# Notebook: fitting a helical minibinder to a mixed surface on a plasmid stabilization protein

The difficulty of this site is that it asks for several kinds of chemistry at once. Within one small patch, the target offers greasy side chains (Leu42, Phe46, Met49), acids beside them (Glu45, Glu48), a basic residue (Arg28), and a strand edge where His63, Pro64 and His65 lead into a loop at Gly66. A binder must cover the grease without stranding the charges.

The target is the plasmid stabilization system protein from Paracoccaceae, in a sequence that may be a single domain. The structures and the binding outcomes below were all computed with a model, and none was measured.

Target sequence: MPVRLTPRARQDLTGIWEHGAAEWGEARANAYLRALAHLFNLIAEFPEMSPLRSEFTPPVRLHPHGAHLVVHLEDTAGVLVLRVISNRQDLLAALDV

The starting design is a minibinder of 92 residues, built from helices.

Starting design: DIERQIKYLAALLSLILAEYDEIQQRENDDDDEDEEEIEAAERALKNELKFAAELAKELDPKDRKELIKEMKGYGVPPKIIKLFLKELKKLQ

Predicted structure:
Amino acid sequence: MPVRLTPRARQDLTGIWEHGAAEWGEARANAYLRALAHLFNLIAEFPEMSPLRSEFTPPVRLHPHGAHLVVHLEDTAGVLVLRVISNRQDLLAALDV
Amino acid sequence: DIERQIKYLAALLSLILAEYDEIQQRENDDDDEDEEEIEAAERALKNELKFAAELAKELDPKDRKELIKEMKGYGVPPKIIKLFLKELKKLQ
């Protein structure tokens, strides 16, 4: 199942890399993003394993990874990653933007 | 499907292993650098193990044995398997 990222999800990843590179250096930031890419592939293989959260519109699935949550859904084209947000963020505020 | 769930959980723990290794390396690097960052990474690891345990809590004993076997097949070391089982036990 193919994995696609929204423009906002790509922006989220850029911010994660920039913050990580400043805090840990580029090598560790790259490793974190590689781990995220591996997780996206795992989600694409088993999209049903993340619990569906119907309180959101549209309903989404949340998968934790490190200090972040991967927000995704499935459509006829495959898995769509909507956001990659901090665990500490207000979920409603983060997804409402 | 139980077989798919077992494969997913084993693969997930192998990804968690990579983060565990990074935390261990950061704890060994000397510097008082950011204890808060190390503690945050450990908290994230625990949250990921809890997430995996929540997904595994309905498995019967036979399927749990198969899950542990698959985890070993993915190269998950006993230490990580024990941490996962500790979280799973809390849910029972």
């Amino acid at each position: 199942m193919p994995v696609r990222l929204t423009p906002r999800a790509r922006q989220d990843l850029t911010g994660i890399w920039e913050h990580g590179a400043a805090e840990w250096g580029e090598a560790r930031a790259n490793a974190y993003l590689r781990a995220l890419a591996h997780l996206f592939n795992l989600i694409a293989e088993f999209p049903e394993m993340s619990p569906l959260r119907s309180e959101f519109t549209p309903p989404v699935r949340l998968h934790p990874h490190g200090a972040h949550l991967v927000v995704h859904l499935e459509d006829t084209a495959g898995v769509l990653v909507l956001r990659v947000i901090s665990n500490r963020q207000d979920l409603l505020a983060a997804l409402d933007v | 499907d139980i077989e798919r769930q077992i494969k997913y959980l084993a693969a997930l723990l192998s990804l968690i292993l990579a983060e565990y290794d990074e935390i261990q390396q950061r704890e060994n690097d000397d510097d008082d650098e950011d204890e808060e960052e190390i503690e945050a990474a450990e908290r994230a690891l625990k949250n990921e193990l809890k997430f995996a345990a929540e997904l595994a809590k309905e498995l019967d004993p036979k399927d749990r044995k198969e899950l542990i076997k698959e985890m070993k097949g993915y190269g998950v070391p006993p230490k990580i398997i024990k941490l996962f089982l500790k979280e799973l036990k809390k849910l029972q």

In the modelled complex, helix 1 of the binder lay along the greasy and acidic part of the site. Its Tyr8 covered target Leu42, Phe46 and Met49, and Leu12 and Leu15 continued the nonpolar contact. Helix 2 of the binder reached the other side, with Glu48 near target His65 and Gly66, and Phe51 against target Pro51, His63 and Pro64. Each step below put a substitution into the best design so far and compared the two.

## Arg4Val

The first step replaced Arg4, on binder helix 1, with valine, and this is predicted to diminish binding. Arg4 had lain against target Phe46, formed a salt bridge with target Glu48, and used its side chain to hydrogen-bond the backbone of target Glu45. Val4 kept only the contact with Phe46. The likely reason is that a short, uncharged side chain cannot answer the acid at Glu48. The starting design remained the best so far.

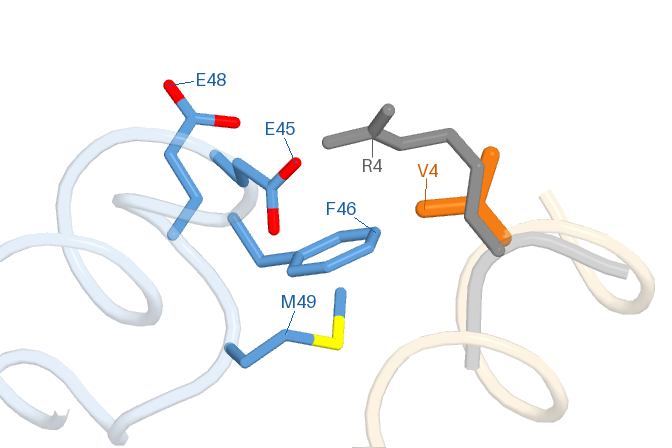
Close-up of Arg4Val, with the old side chain in gray, the new one in orange, and target residues Glu45, Phe46, Glu48 and Met49 in blue. Dashes in these pictures mark polar contacts in a single prediction; a bond that most other predictions lack is treated as absent in the text.

## Glu37Ser

Next, Glu37 on binder helix 2 became serine. The variant came out behind in the prediction, so Glu37 stayed. The glutamate had sat close to target Glu23, a pairing of like charges that looks unfavorable on paper. Ser37 removed that clash but made only glancing contact with target Trp24. Relief from repulsion evidently did not decide the result, and the contacts do not show what did.

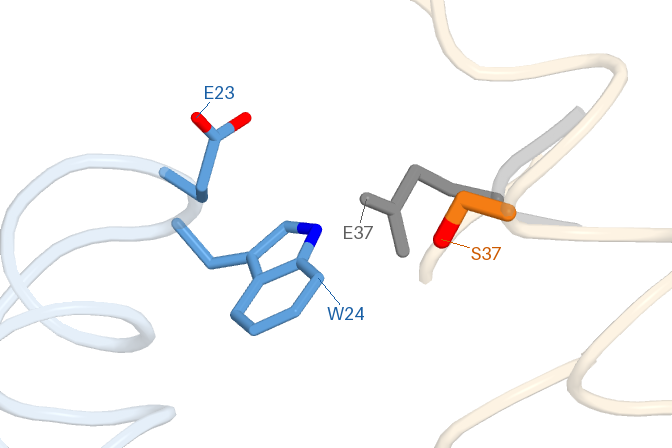
Close-up of Glu37Ser, with target residues Glu23 and Trp24.

## Tyr8Phe

This substitution on binder helix 1 took a single hydroxyl group from Tyr8, and the model predicts a large loss of binding. Tyr8 had rested on target Leu42, Phe46 and Met49 while hydrogen-bonding target His63. For Phe8 the model settled on no placement it trusted, so the new contacts cannot be read. Since phenylalanine keeps the aromatic ring, the lost hydrogen bond is the probable cause. Tyr8 was retained.

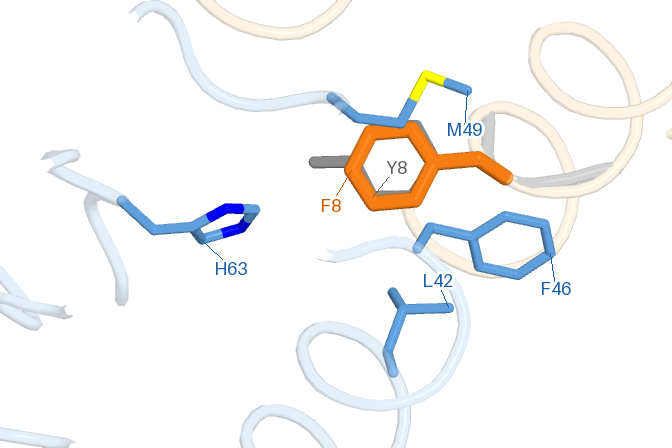
Close-up of Tyr8Phe, with target residues Leu42, Phe46, Met49 and His63.

## Glu19Asp

Glu19, also on binder helix 1, was shortened to aspartate. Binding is predicted to diminish, and the best design so far did not change. Glu19 had only grazed target Gly66, and Asp19 held no lasting contact with the target. Elsewhere, binder Glu37 gained a salt bridge with target Arg28, while binder Glu48 lost its contact with target His65. The shorter acid may simply fail to reach, though so slight a contact leaves the cause uncertain.

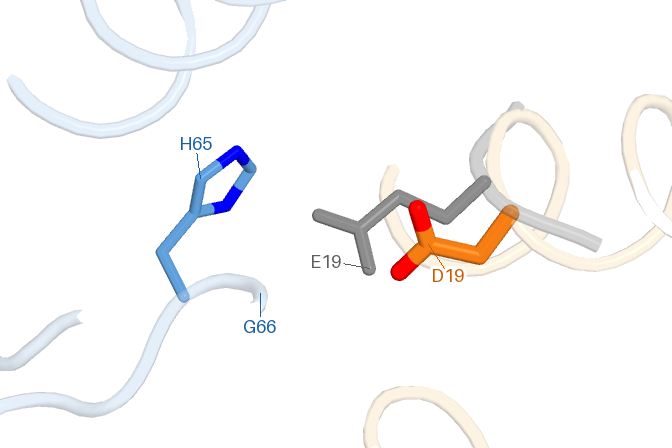
Close-up of Glu19Asp, with target residues His65 and Gly66.

## Tyr8Asp

Back at position 8, the tyrosine was exchanged for aspartate, which came out far behind in the prediction. The model again offered no trustworthy placement, so only the old contacts can be discussed: the greasy trio of target Leu42, Phe46 and Met49, and the hydrogen bond to target His63. A small, negatively charged side chain is probably a poor match for that nonpolar surface, which also has acids nearby. Tyr8 stayed in place.

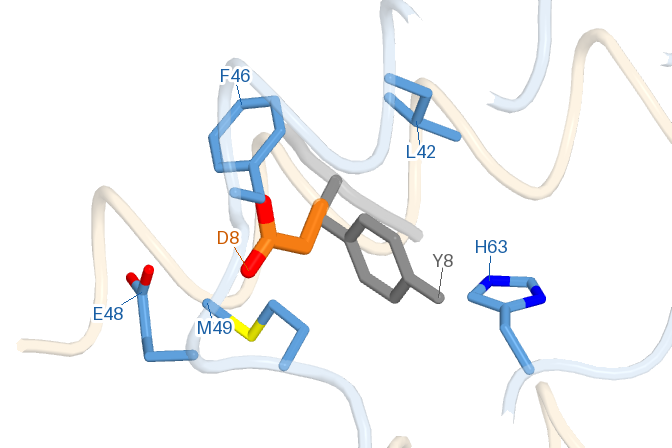
Close-up of Tyr8Asp, the variant laid onto the earlier design's pose, with target residues Leu42, Phe46, Glu48, Met49 and His63.

## Glu37Gly

Here Glu37 on binder helix 2 lost its side chain altogether, becoming glycine. The variant is predicted to bind less well than the best design so far, which was kept. The closeness to target Glu23 disappeared, and the binder's own backbone at Gly37 formed a hydrogen bond to target Arg28. That new bond did not compensate. One plausible reason is that glycine loosens a helix, a cost that a list of contacts would not reveal.

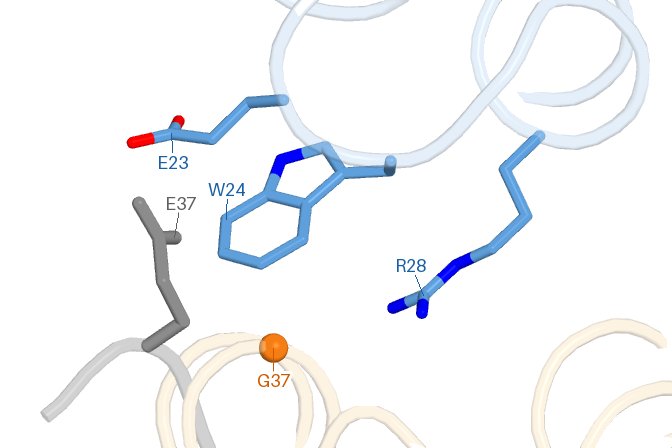
Close-up of Glu37Gly, with target residues Glu23, Trp24 and Arg28.

## Phe51Met

Phe51, on binder helix 2, gave way to methionine, and the prediction fell far behind. Phe51 had covered target Pro51, His63 and Pro64, whereas Met51 touched only Pro64. Binder Glu48 also lost its contact with target His65, and binder Glu19 picked up one with target Ala35. The flat aromatic ring probably suits this surface of prolines and histidine better than a thin, flexible chain does. Phe51 was kept.

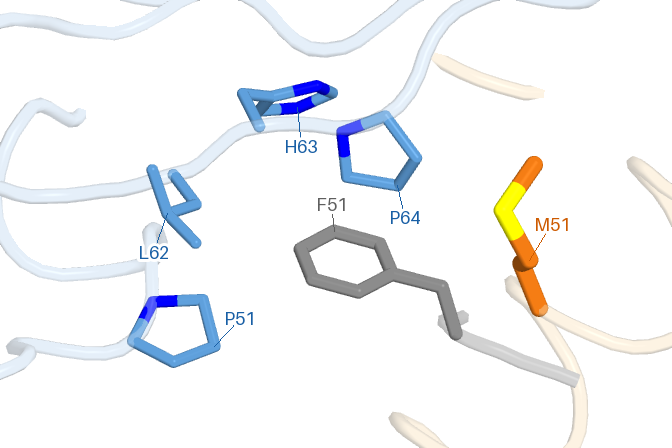
Close-up of Phe51Met, with target residues Pro51, Leu62, His63 and Pro64.

## Leu15Phe

On binder helix 1, Leu15 was enlarged to phenylalanine. This is predicted to diminish binding, and the leucine stayed. Leu15 had nestled against target His38, Leu39 and Leu42. Phe15 kept the first two, lost Leu42, and added target Ala35 and His65, while binder Glu48 no longer reached His65. The larger ring may have displaced its neighbors, since it made more contacts of its own without any predicted benefit.

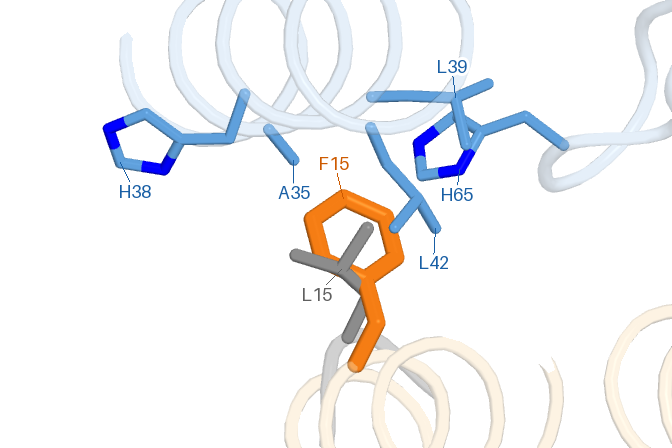
Close-up of Leu15Phe, with target residues Ala35, His38, Leu39, Leu42 and His65.

## Ala11Lys

Ala11, one helical turn from Tyr8 and Leu15 on the binder, was replaced by lysine. The substitution came out ahead in the prediction and was carried forward. Ala11 had only brushed target Leu42. Lys11 lay against Leu42 and formed a salt bridge with target Glu45. The gain probably comes from a side chain that does two jobs, its carbon chain covering grease and its positive charge meeting an acid.

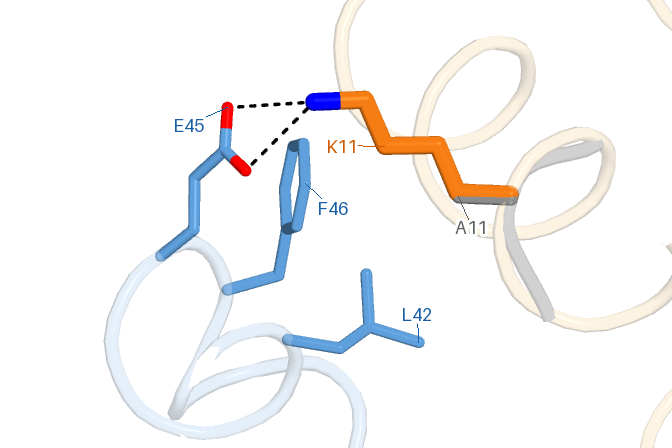
Close-up of Ala11Lys, with target residues Leu42, Glu45 and Phe46.

## Glu48Leu

With Lys11 now part of the best design so far, Glu48 on binder helix 2 was changed to leucine, and predicted binding diminished. Glu48 had rested against target His65 and hydrogen-bonded the backbone of target Gly66 through its side chain. Leu48 made only faint contact with target His63 and Pro64, even as binder Glu37 gained a salt bridge with target Arg28. Leucine cannot form the bond to Gly66, which probably explains the loss. Glu48 was restored.

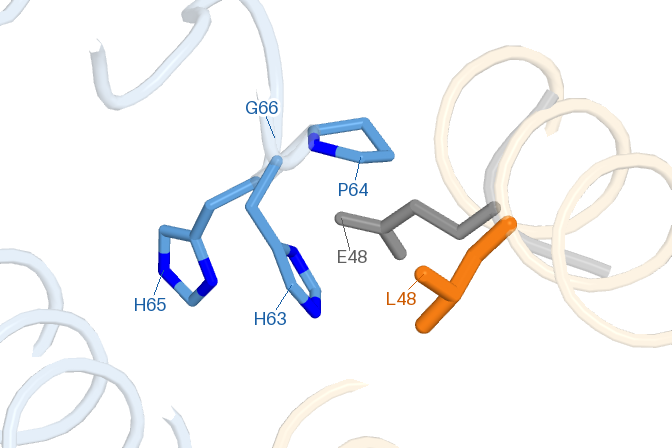
Close-up of Glu48Leu, with target residues His63, Pro64, His65 and Gly66.

## Arg26His

Arg26, near the end of binder helix 1, sat against target Arg28 despite the like charges. Replacing it with histidine is predicted to weaken binding, so the arginine remained. On contacts alone this is surprising: His26 still lay against Arg28 and added a hydrogen bond to it, with the repulsion apparently eased. The contacts do not explain this result.

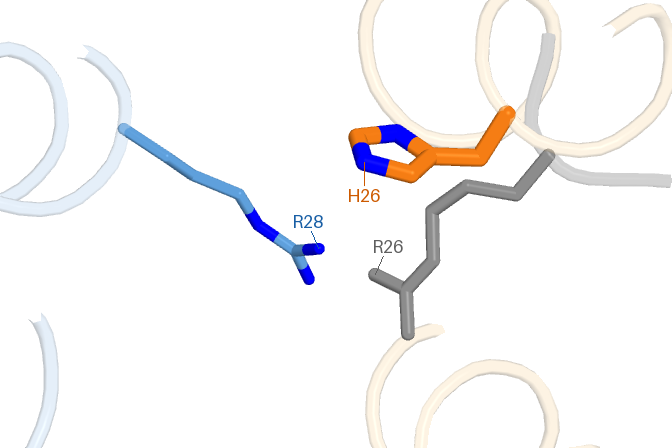
Close-up of Arg26His, with target residue Arg28.

## Lys11Thr

The newly adopted Lys11 was then tested against threonine, which came out behind. Thr11 still touched target Leu42 but lost the salt bridge with target Glu45. Binder Lys7 formed a salt bridge with Glu45 instead, yet the prediction did not recover. Like alanine before it, threonine is too short and uncharged to do what lysine did, which is the likeliest reading. Lys11 was kept.

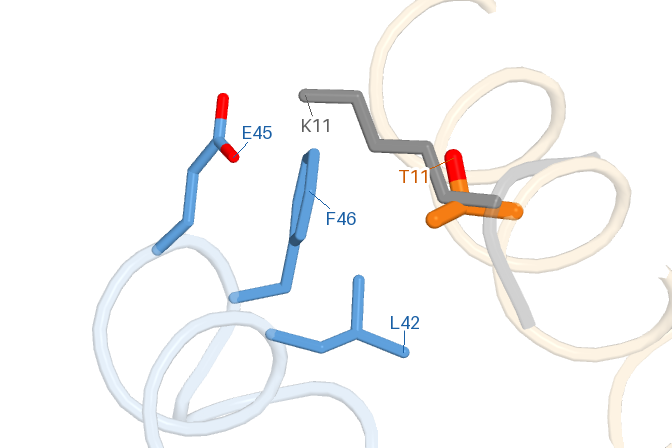
Close-up of Lys11Thr, with target residues Leu42, Glu45 and Phe46.

## Tyr8Thr

Threonine was also tried at position 8 on binder helix 1, and the model predicts a large drop in binding. As with the other replacements there, no reliable placement emerged, so the new contacts are unknown. Threonine has a hydroxyl but no ring, and it is probably too small to cover target Leu42, Phe46 and Met49 as Tyr8 did. The tyrosine stayed.

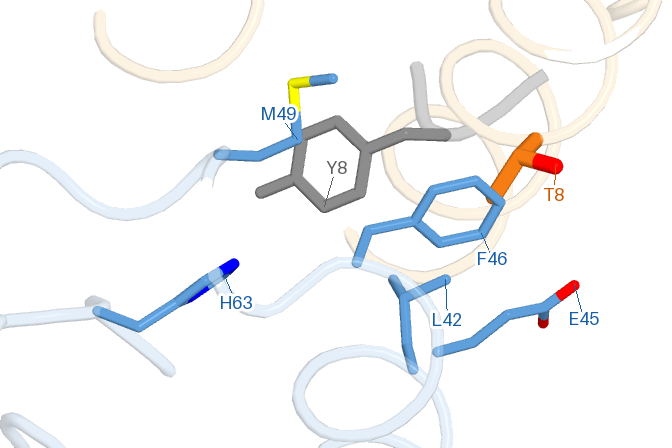
Close-up of Tyr8Thr, the variant laid onto the earlier design's pose, with target residues Leu42, Glu45, Phe46, Met49 and His63.

## Glu22Ile

Glu22, farther along binder helix 1, was exchanged for isoleucine, to the detriment of predicted binding. The glutamate had made only marginal contact with target Arg28, and Ile22 had no lasting contact with the target at all. Removing a negative charge near a basic residue is a reasonable explanation, if a tentative one given how slight the original contact was. The best design so far kept Glu22.

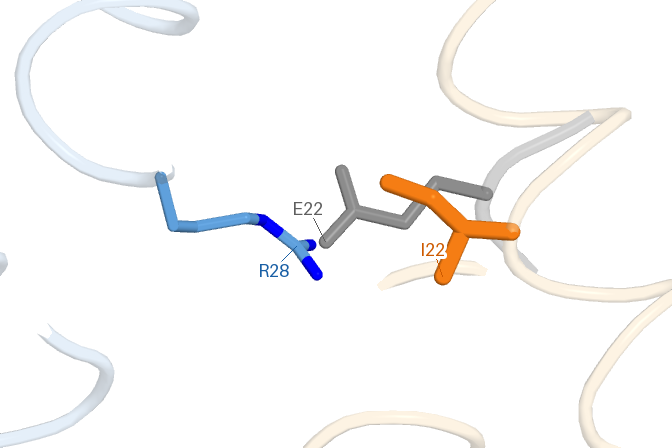
Close-up of Glu22Ile, with target residue Arg28.

## Glu70Arg

This step reached helix 3 of the binder, where Glu70 became arginine. The variant came out behind in the prediction and was set aside. Neither side chain held lasting contact with the target. The one recorded change was a gain, a salt bridge between binder Lys7 and target Glu45, so the contacts leave the loss unexplained.

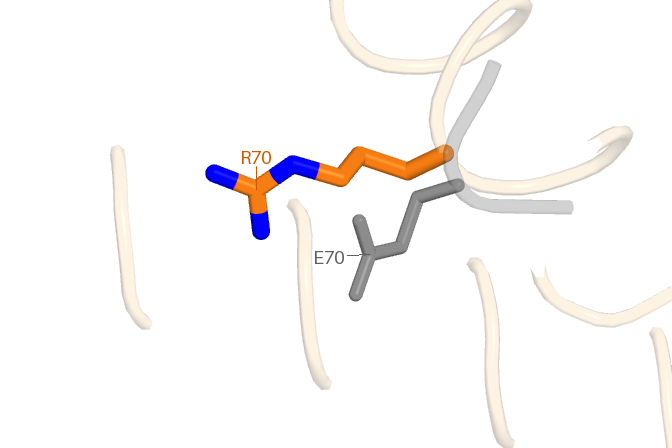
Close-up of Glu70Arg, with no target residue close enough to be drawn.

## Arg4Ile

Position 4 was revisited with isoleucine, slightly larger than valine. Binding is again predicted to diminish. Ile4 touched target Phe46 but, like Val4, gave up the salt bridge with target Glu48 and the hydrogen bond to the backbone of target Glu45. Binder Phe51 also shifted its contact from target Pro51 to target Ser50. Extra grease probably cannot stand in for the charge here. Arg4 was retained.

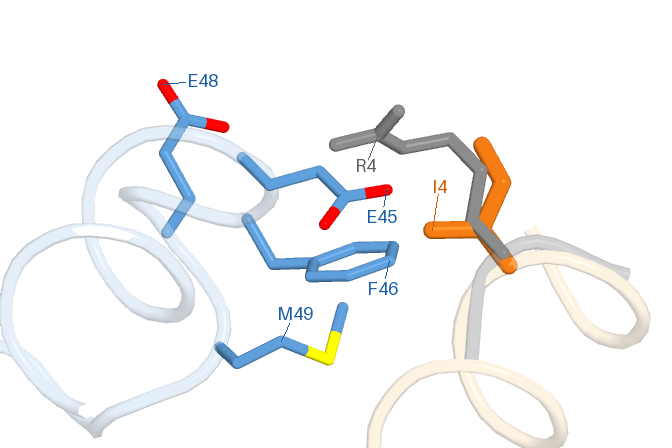
Close-up of Arg4Ile, with target residues Glu45, Phe46, Glu48 and Met49.

## Phe51Met, with Lys11 present

The earlier substitution at position 51 was repeated in the design carrying Lys11, and it still came out behind, this time by a less drastic margin. Met51 again kept target Pro64 and lost Pro51 and His63. Binder Glu22 gained a salt bridge with target Arg34, but binder Glu37 lost its hydrogen bond to target Trp24, and binder Leu15 lost target Leu39. The missing aromatic surface remains the simplest explanation. Phe51 stayed.

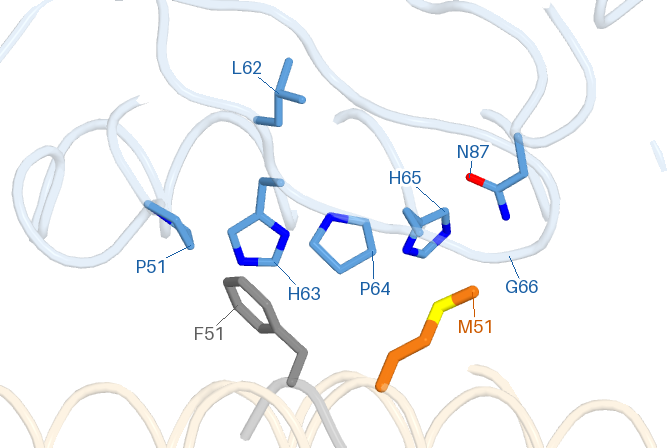
Close-up of Phe51Met in the design with Lys11, with target residues Pro51, Leu62, His63, Pro64, His65, Gly66 and Asn87.

## Ala44Gly

Ala44, on binder helix 2, faced target Gly66. Trimming it to glycine is predicted to boost binding, and Gly44 was carried forward beside Lys11. The direct contact actually shrank, from a settled one to a light touch. Less bulk may let the helix sit more comfortably near the Gly66 loop, but that is a guess, as the contacts at this position do not account for the gain.

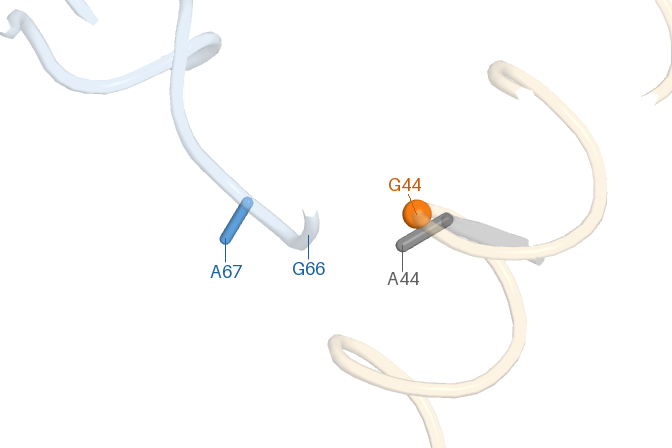
Close-up of Ala44Gly, with target residues Gly66 and Ala67.

## Ala41Leu

Ala41, also on binder helix 2, was enlarged to leucine, and the variant is predicted to bind less well. Neither residue held lasting contact with the target. What did change was nearby: binder Glu37 lost its hydrogen bond to target Trp24. The bulkier side chain may have disturbed that neighbor indirectly. Ala41 was kept.

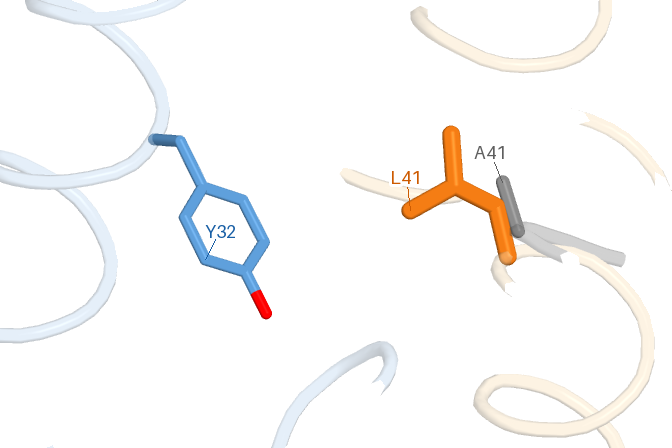
Close-up of Ala41Leu, with target residue Tyr32.

## The final design

The best design overall was therefore the starting design with Ala11Lys + Ala44Gly, and it came out far ahead of the start in the prediction.

Final design: DIERQIKYLAKLLSLILAEYDEIQQRENDDDDEDEEEIEAAERGLKNELKFAAELAKELDPKDRKELIKEMKGYGVPPKIIKLFLKELKKLQ

The model was confident of this interface. Arg4, Tyr8, Leu12, Leu15 and Phe51 of the binder kept their original contacts, and Lys11 held target Leu42 and Glu45. Around target Arg28, binder Asp29 and Glu33 now formed salt bridges. Glu33 also lay against target Trp24, to which Glu37 hydrogen-bonded. These additions cannot be assigned to one substitution from the contacts given here.

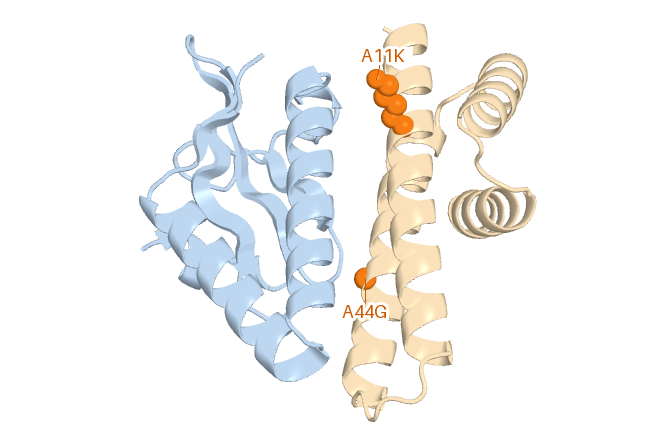
The whole final complex, with the target in pale blue, the binder in pale orange, and the side chains that differ from the start as orange spheres.

## What this target wants from a binder

The predictions favor an aromatic ring with a hydroxyl at binder position 8, over target Leu42, Phe46 and Met49 and within reach of His63. Phenylalanine, aspartate and threonine each lacked part of that combination, and all fell far behind.

Beside this greasy patch, the predictions favor long, positively charged side chains facing the target's acids: arginine at position 4, near Glu45 and Glu48, and lysine at position 11, near Glu45. Valine and isoleucine fell short at the first position, alanine and threonine at the second. At position 15, leucine was favored over the bulkier phenylalanine.

On the strand and loop side, phenylalanine at position 51 was favored over methionine in both designs tested, against target Pro51, His63 and Pro64. Glutamate at position 48 was favored over leucine, in keeping with its side-chain bond to the backbone of Gly66. At position 44, glycine was favored over alanine, for reasons the contacts leave open.

Near target Arg28, the picture is less certain. Glutamate was favored at position 22 over isoleucine, and at position 37 over serine and glycine, even with target Glu23 close by. Arginine at position 26 was favored over histidine despite facing a like charge, so charge counting alone is a poor guide there.

The predictions advise against trading charged contacts for grease, shrinking the aromatic residues, or adding bulk where the fit is already close. They also caution against treating residues outside the interface as free to change: Glu70Arg and Ala41Leu both came out behind without either position touching the target steadily.